The starting design was a 73-residue minibinder directed at the gliding motility lipoprotein GldH from a Flavobacteriales bacterium. Nothing here was measured: the structures and the effects of every change are computed predictions.

Target sequence: MLKSFLVAVILIAFQSVYGQSTEDWITHFTNDDIRISVRRSDCHYPEKGVHNAYLLFRLENLTDSHLSVAYDLQRAYNGKASNPDTNGFSFELEPGEEIASDCDHLQDGLHLFIKMLEPKGKSILSGFELIDLTINGKNIAR

Starting design: ELEPVDDVKFVDGDSSDVEAYFTKDPNKVIVTIDGKTTTGTIDPKEKISDDTLFFTFTDKNGKERKIQVNRLN

The binder lay across several target strands and their adjoining loops. At one end, its D6 and D7 formed hydrogen bonds with the target loop containing K122 and S123. Binder I48 and F54 covered target K48 and V50, and binder N70 and L72 rested against target F113. Salt bridges joined binder E46 to target K48 and binder D51 to target R75. Each variant changed the binder and was compared with the working design, the best obtained up to that point.

D7S made the modelled interaction much weaker. From the binder's first strand, aspartate had hydrogen-bonded to the backbone of target K122 and S123 and to the S123 side chain. Serine only grazed target F113 and M116, probably lacking the reach and charge to hold the loop.

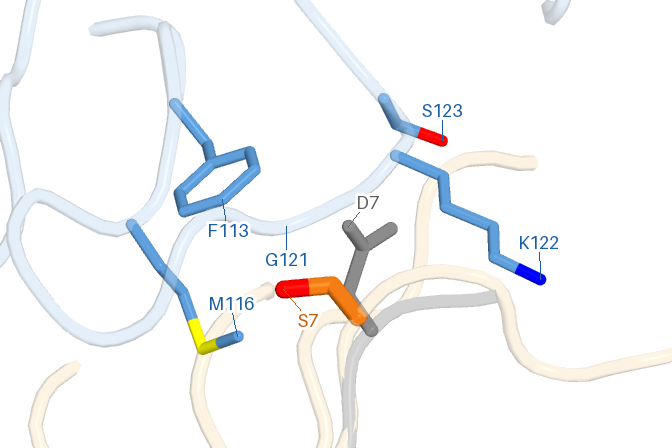
D7S near target M116, K122 and S123, with the old side chain gray, the new one orange and target residues blue. The close-ups each come from a single predicted structure, whose polar contacts are dashed; the discussion ignores those that don't recur across predictions.

D7L/N70F was predicted to destabilize the complex greatly. No reliable binding mode emerged, so the new contacts were unknown. Leucine cannot reproduce the aspartate's side-chain hydrogen bonds, but the phenylalanine, replacing a strand residue beside target F113, may also have contributed.

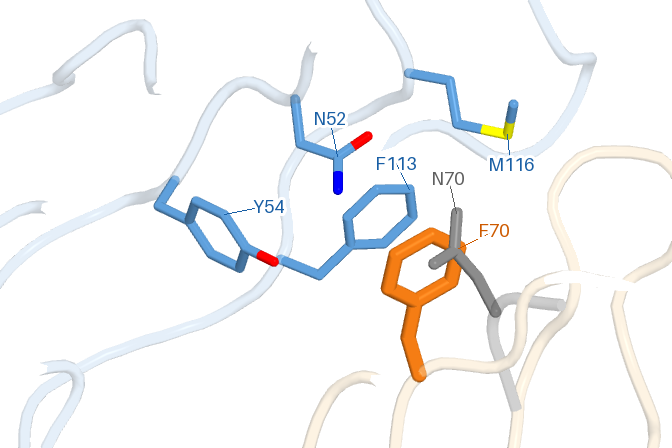
N70F with target N52, Y54, F113 and M116.

With D7E, the modelled interaction became far weaker. Glutamate kept the charge and the hydrogen bonds to target K122 and S123, but neighbouring binder D6 lost its backbone hydrogen bond to K122. The extra methylene may have upset the spacing between the chains.

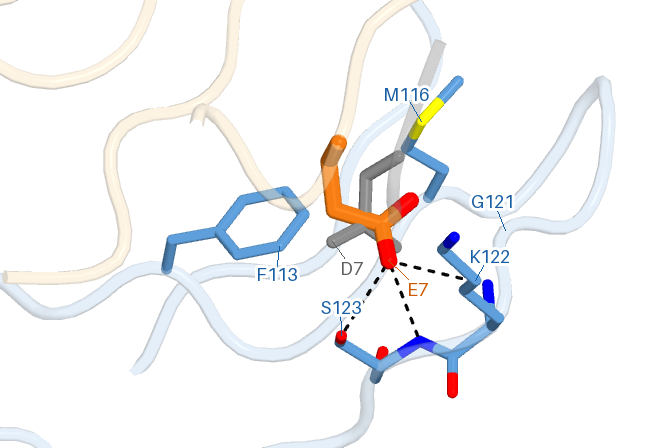
D7E with target F113, G121, K122 and S123.

K9N/L72M was predicted to stabilize the complex and became the working design. In the first strand, asparagine met target P119, whereas lysine had touched M116 and bonded to the G49 backbone. Methionine kept leucine's loop contacts with target Y77 and F113, though not its backbone hydrogen bonds. Binder D7 and D51 also reached F113, while D51 lost its salt bridge. Closer packing around F113 may have helped, but neither change was tested alone.

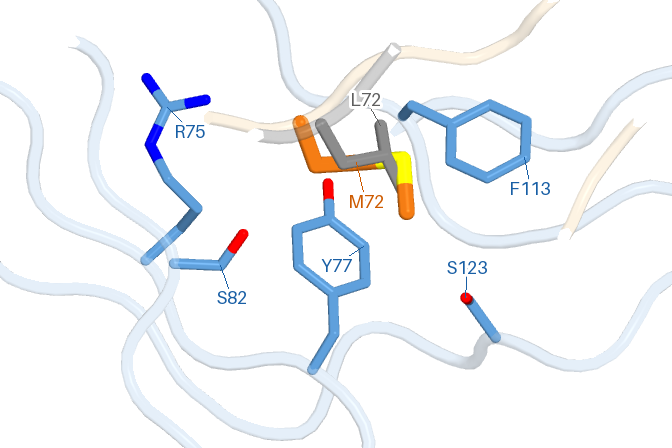
L72M with target R75, Y77, S82 and F113.

E46Y/Q68Y weakened the modelled interaction. The loop tyrosine at 46 gave up the salt bridge to target K48 and found no lasting partner. The strand tyrosine at 68 touched target K48 as well as V50, which apparently did not compensate.

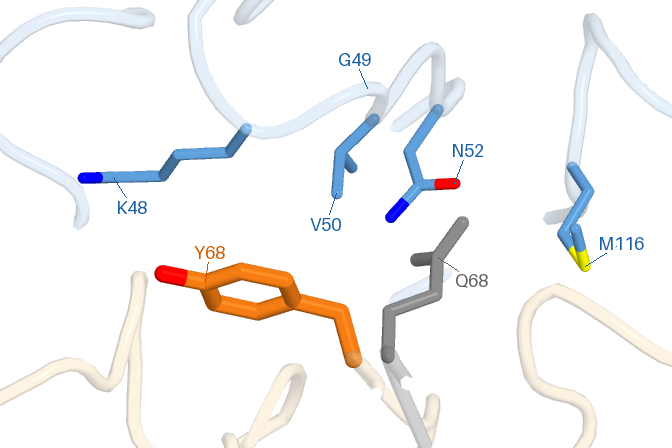
Q68Y with target K48, V50 and N52.

A large destabilization was predicted for D7V/F54S. Valine made no persistent target contact, and serine only brushed the target K48 and V50 surface that phenylalanine had covered from its strand. The binder shifted, plausibly because a polar and a hydrophobic anchor were removed together.

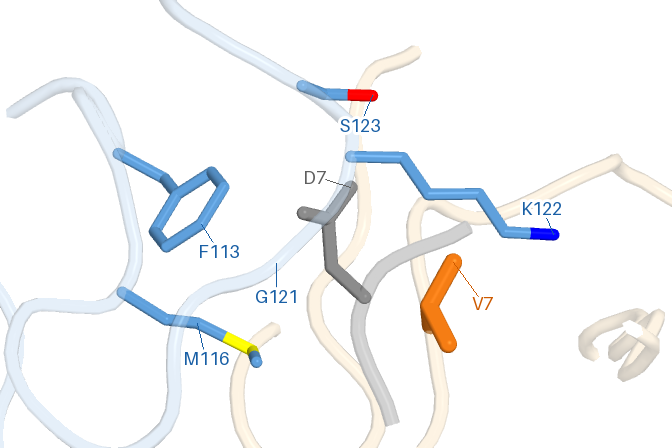
D7V with target M116, K122 and S123.

V8T/F54Y also left the modelled interaction much weaker. Threonine lost valine's marginal contact with target M116, while tyrosine still lay against target K48 and V50. The binder moved and its D6 released target K122. Either new hydroxyl could have been responsible.

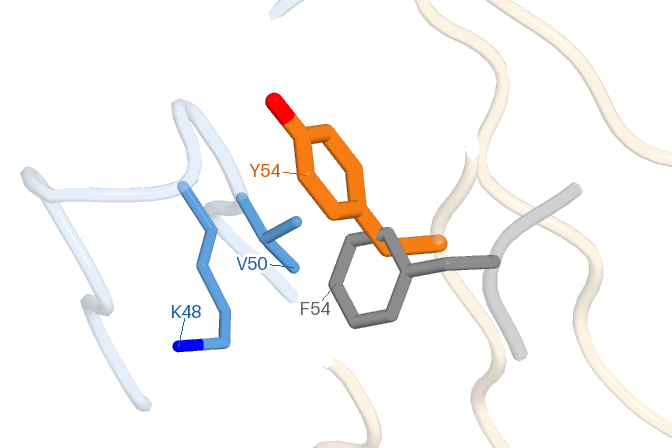
F54Y with target K48 and V50.

M72Y/N73F left the predicted stability about the same and was not carried forward. Tyrosine retained target Y77 and F113, reached S82 and hydrogen-bonded to S123. The terminal phenylalanine touched target S82, as asparagine had. This end of the binder appeared to have room for aromatic rings.

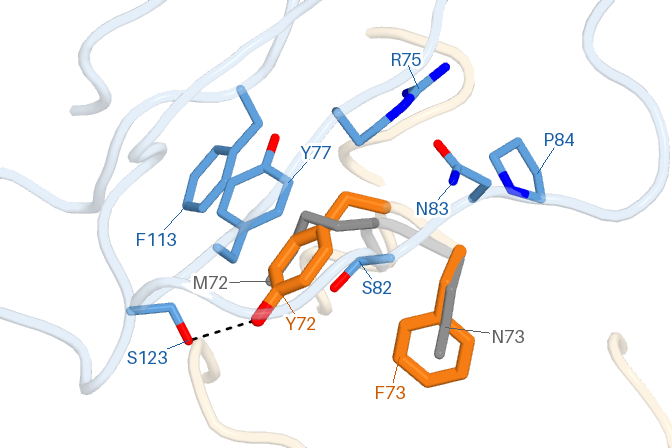
M72Y/N73F with target Y77, S82, F113 and S123.

D7A was predicted to destabilize the complex severely. Alanine had no stable contact with the target, and binder D6 again lost its hold on target K122. With the serine and glutamate results, this suggested that both the carboxylate and its exact reach mattered.

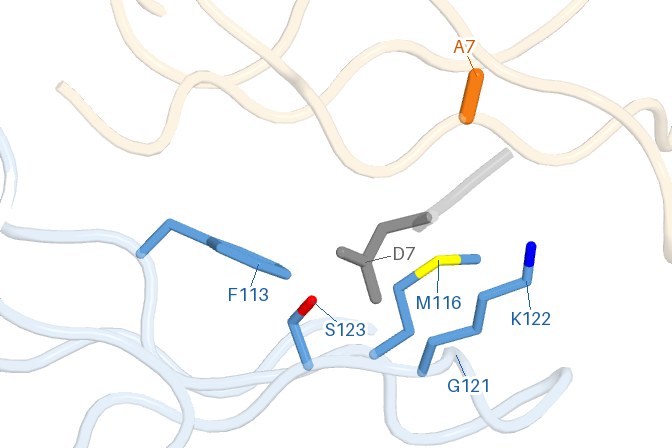
D7A with target F113, M116, K122 and S123.

The modelled interaction weakened with M72V. Valine still met target Y77 and F113, and added contact with S123 and a backbone hydrogen bond to S82. These contacts did not explain the loss, although a short, β-branched side chain may fill the site less well than methionine.

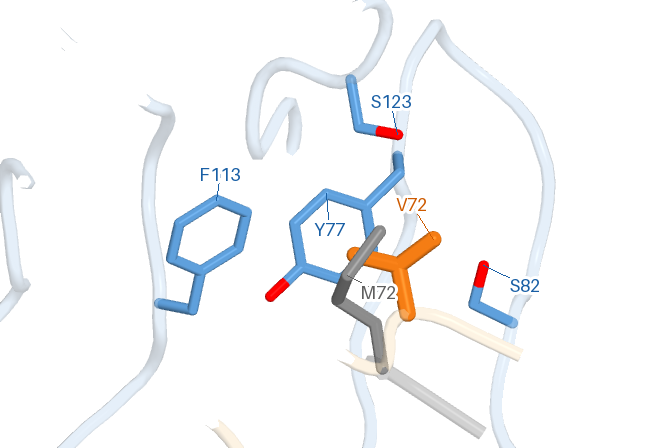
M72V with target Y77, S82, F113 and S123.

S49R produced a large predicted destabilization. Arginine kept the loop serine's contacts with target L106 and H111 and added a salt bridge to D108, while binder D51 lost its packing against target F113. The bulkier residue may have disturbed the loop at a cost the charge pair could not repay.

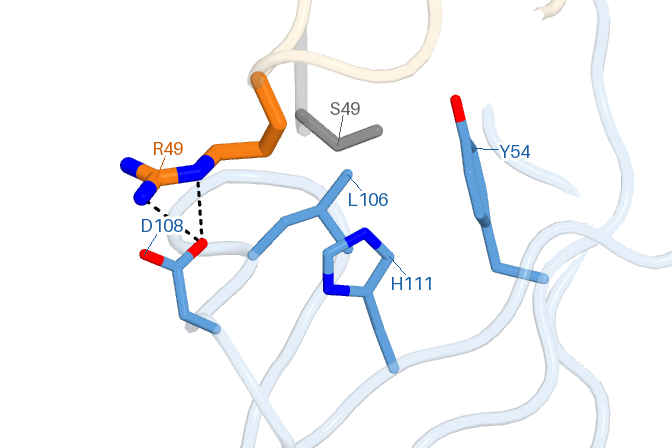
S49R with target L106, D108 and H111.

For D50P/M72I, the modelled interaction was weaker. Proline removed a like-charge pairing with target D108, but also a hydrogen bond to target H111. Isoleucine made the same contacts as valine had, consistent with β-branching being unfavorable at 72, though the proline's share was unresolved.

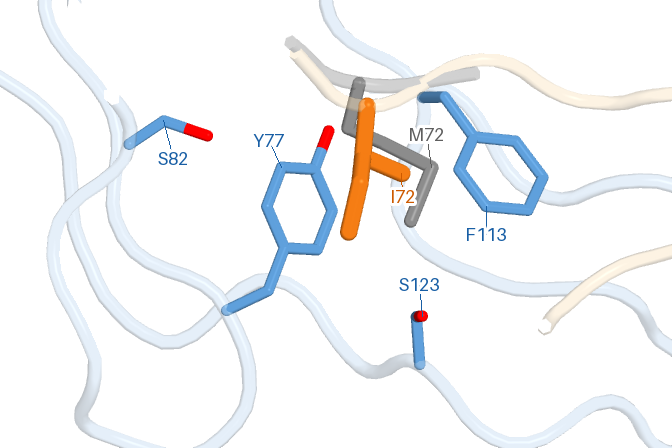
M72I with target Y77, S82, F113 and S123.

D6N/I48W was expected to make the complex far less stable. Asparagine exchanged the backbone hydrogen bond to target K122 for a bond to S123. Tryptophan extended isoleucine's contacts with target Y45, K48 and V50 to L106, but binder F54 lost target K48 and binder M72 lost target F113. Crowding by the large ring was one possible cause.

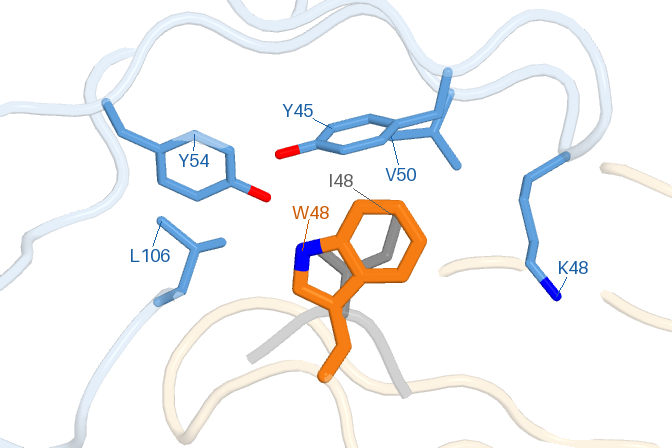
I48W with target Y45, K48, V50 and L106.

D51E strengthened the modelled interaction and was added to the working design. Like aspartate, this loop glutamate hydrogen-bonded to the backbone of target F113, and it also restored the salt bridge to target R75. Its extra length probably let it satisfy both partners at once.

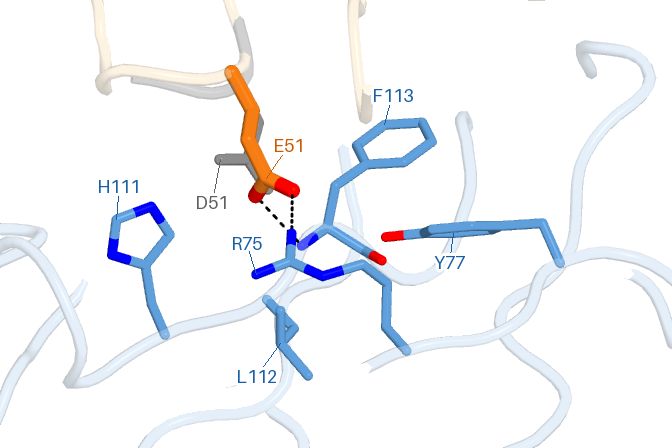
D51E with target R75, H111 and F113.

T52K was predicted to be strongly destabilizing. The strand threonine had hydrogen-bonded to target Y54, whereas lysine lay against target V50. Binder D7, N9 and S49 also lost contacts, suggesting that the long, charged side chain unsettled the wider interface.

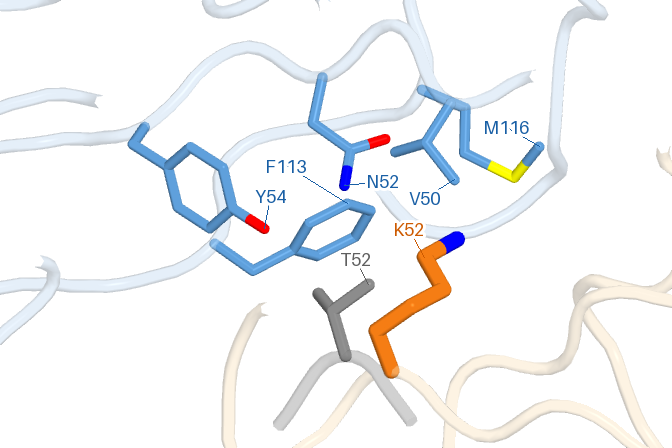
T52K with target V50, N52 and Y54.

R71K/M72V gave a weaker modelled interaction. Neither arginine nor lysine at loop position 71 engaged the target consistently, and valine repeated its earlier contacts. Because M72V had been unfavorable alone, it was the likelier cause.

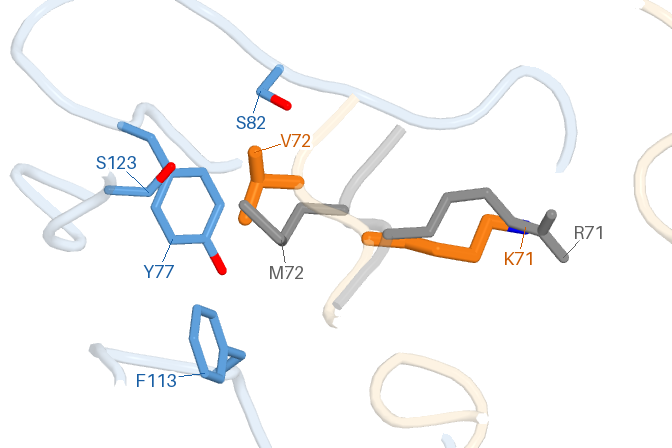
R71K/M72V with target Y77, S82, F113 and S123.

N73Q made no appreciable difference to the modelled interaction and was not retained. Glutamine touched target S82 just as asparagine did, suggesting that the binder's terminal residue was loosely constrained.

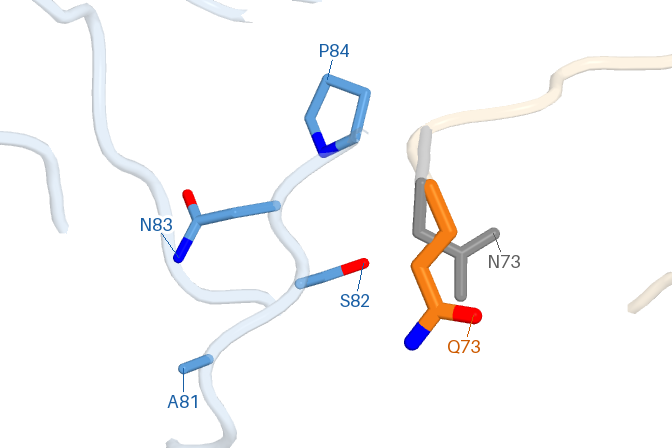
N73Q with target S82, N83 and P84.

D6E/S49D was predicted to destabilize the complex markedly. Glutamate stayed beside target K122 but lost the backbone hydrogen bond. Aspartate left target L106 and H111 to bond with Y54, and binder D50 and E51 lost their hydrogen bonds to target H111 and F113. Another negative charge may have strained this acidic loop, although the two changes were not separated.

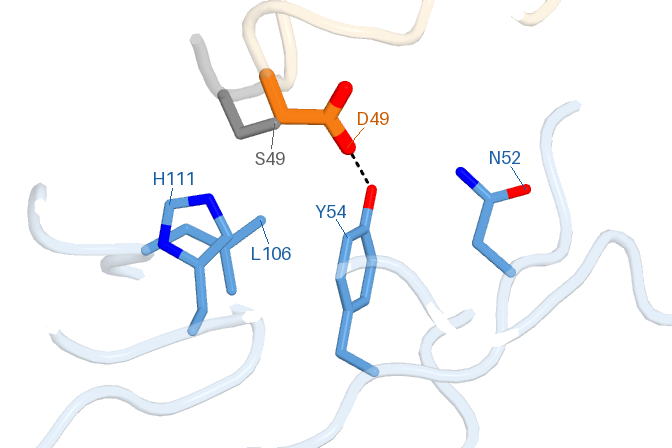
S49D with target Y54, L106 and H111.

The best design overall carried K9N/D51E/L72M. Its modelled interaction was much stronger than that of the starting design, and its interface was predicted with confidence.

Final design: ELEPVDDVNFVDGDSSDVEAYFTKDPNKVIVTIDGKTTTGTIDPKEKISDETLFFTFTDKNGKERKIQVNRMN

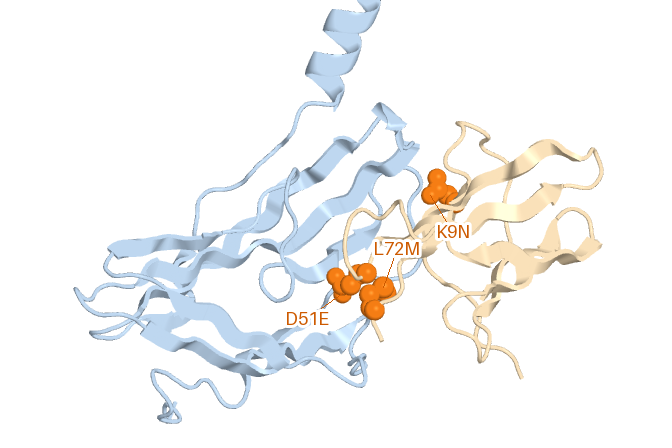
The final complex, with the target pale blue, the binder pale orange and side chains that differ from the start shown as orange spheres.

The predictions favored a binder that holds the target's K122–S123 loop with aspartate at 7, supported by the backbone of D6. They also favored glutamate at 51, spanning target R75 and the F113 backbone, and flexible methionine at 72 against target Y77 and F113, where tyrosine appeared tolerable. The small, polar S49 and T52 suited the surfaces at target H111 and Y54. Binder I48 and F54 over target V50, E46 beside target K48, and N9 near target P119 belonged to the favored arrangement, though each was changed only in combination. Position 73 was permissive.

The changes to avoid, on these predictions, were replacement of D7, even by glutamate, long basic residues at 49 or 52, and β-branched residues at 72. An added contact or salt bridge was no guarantee of a stronger modelled interaction, particularly when neighbouring contacts were lost.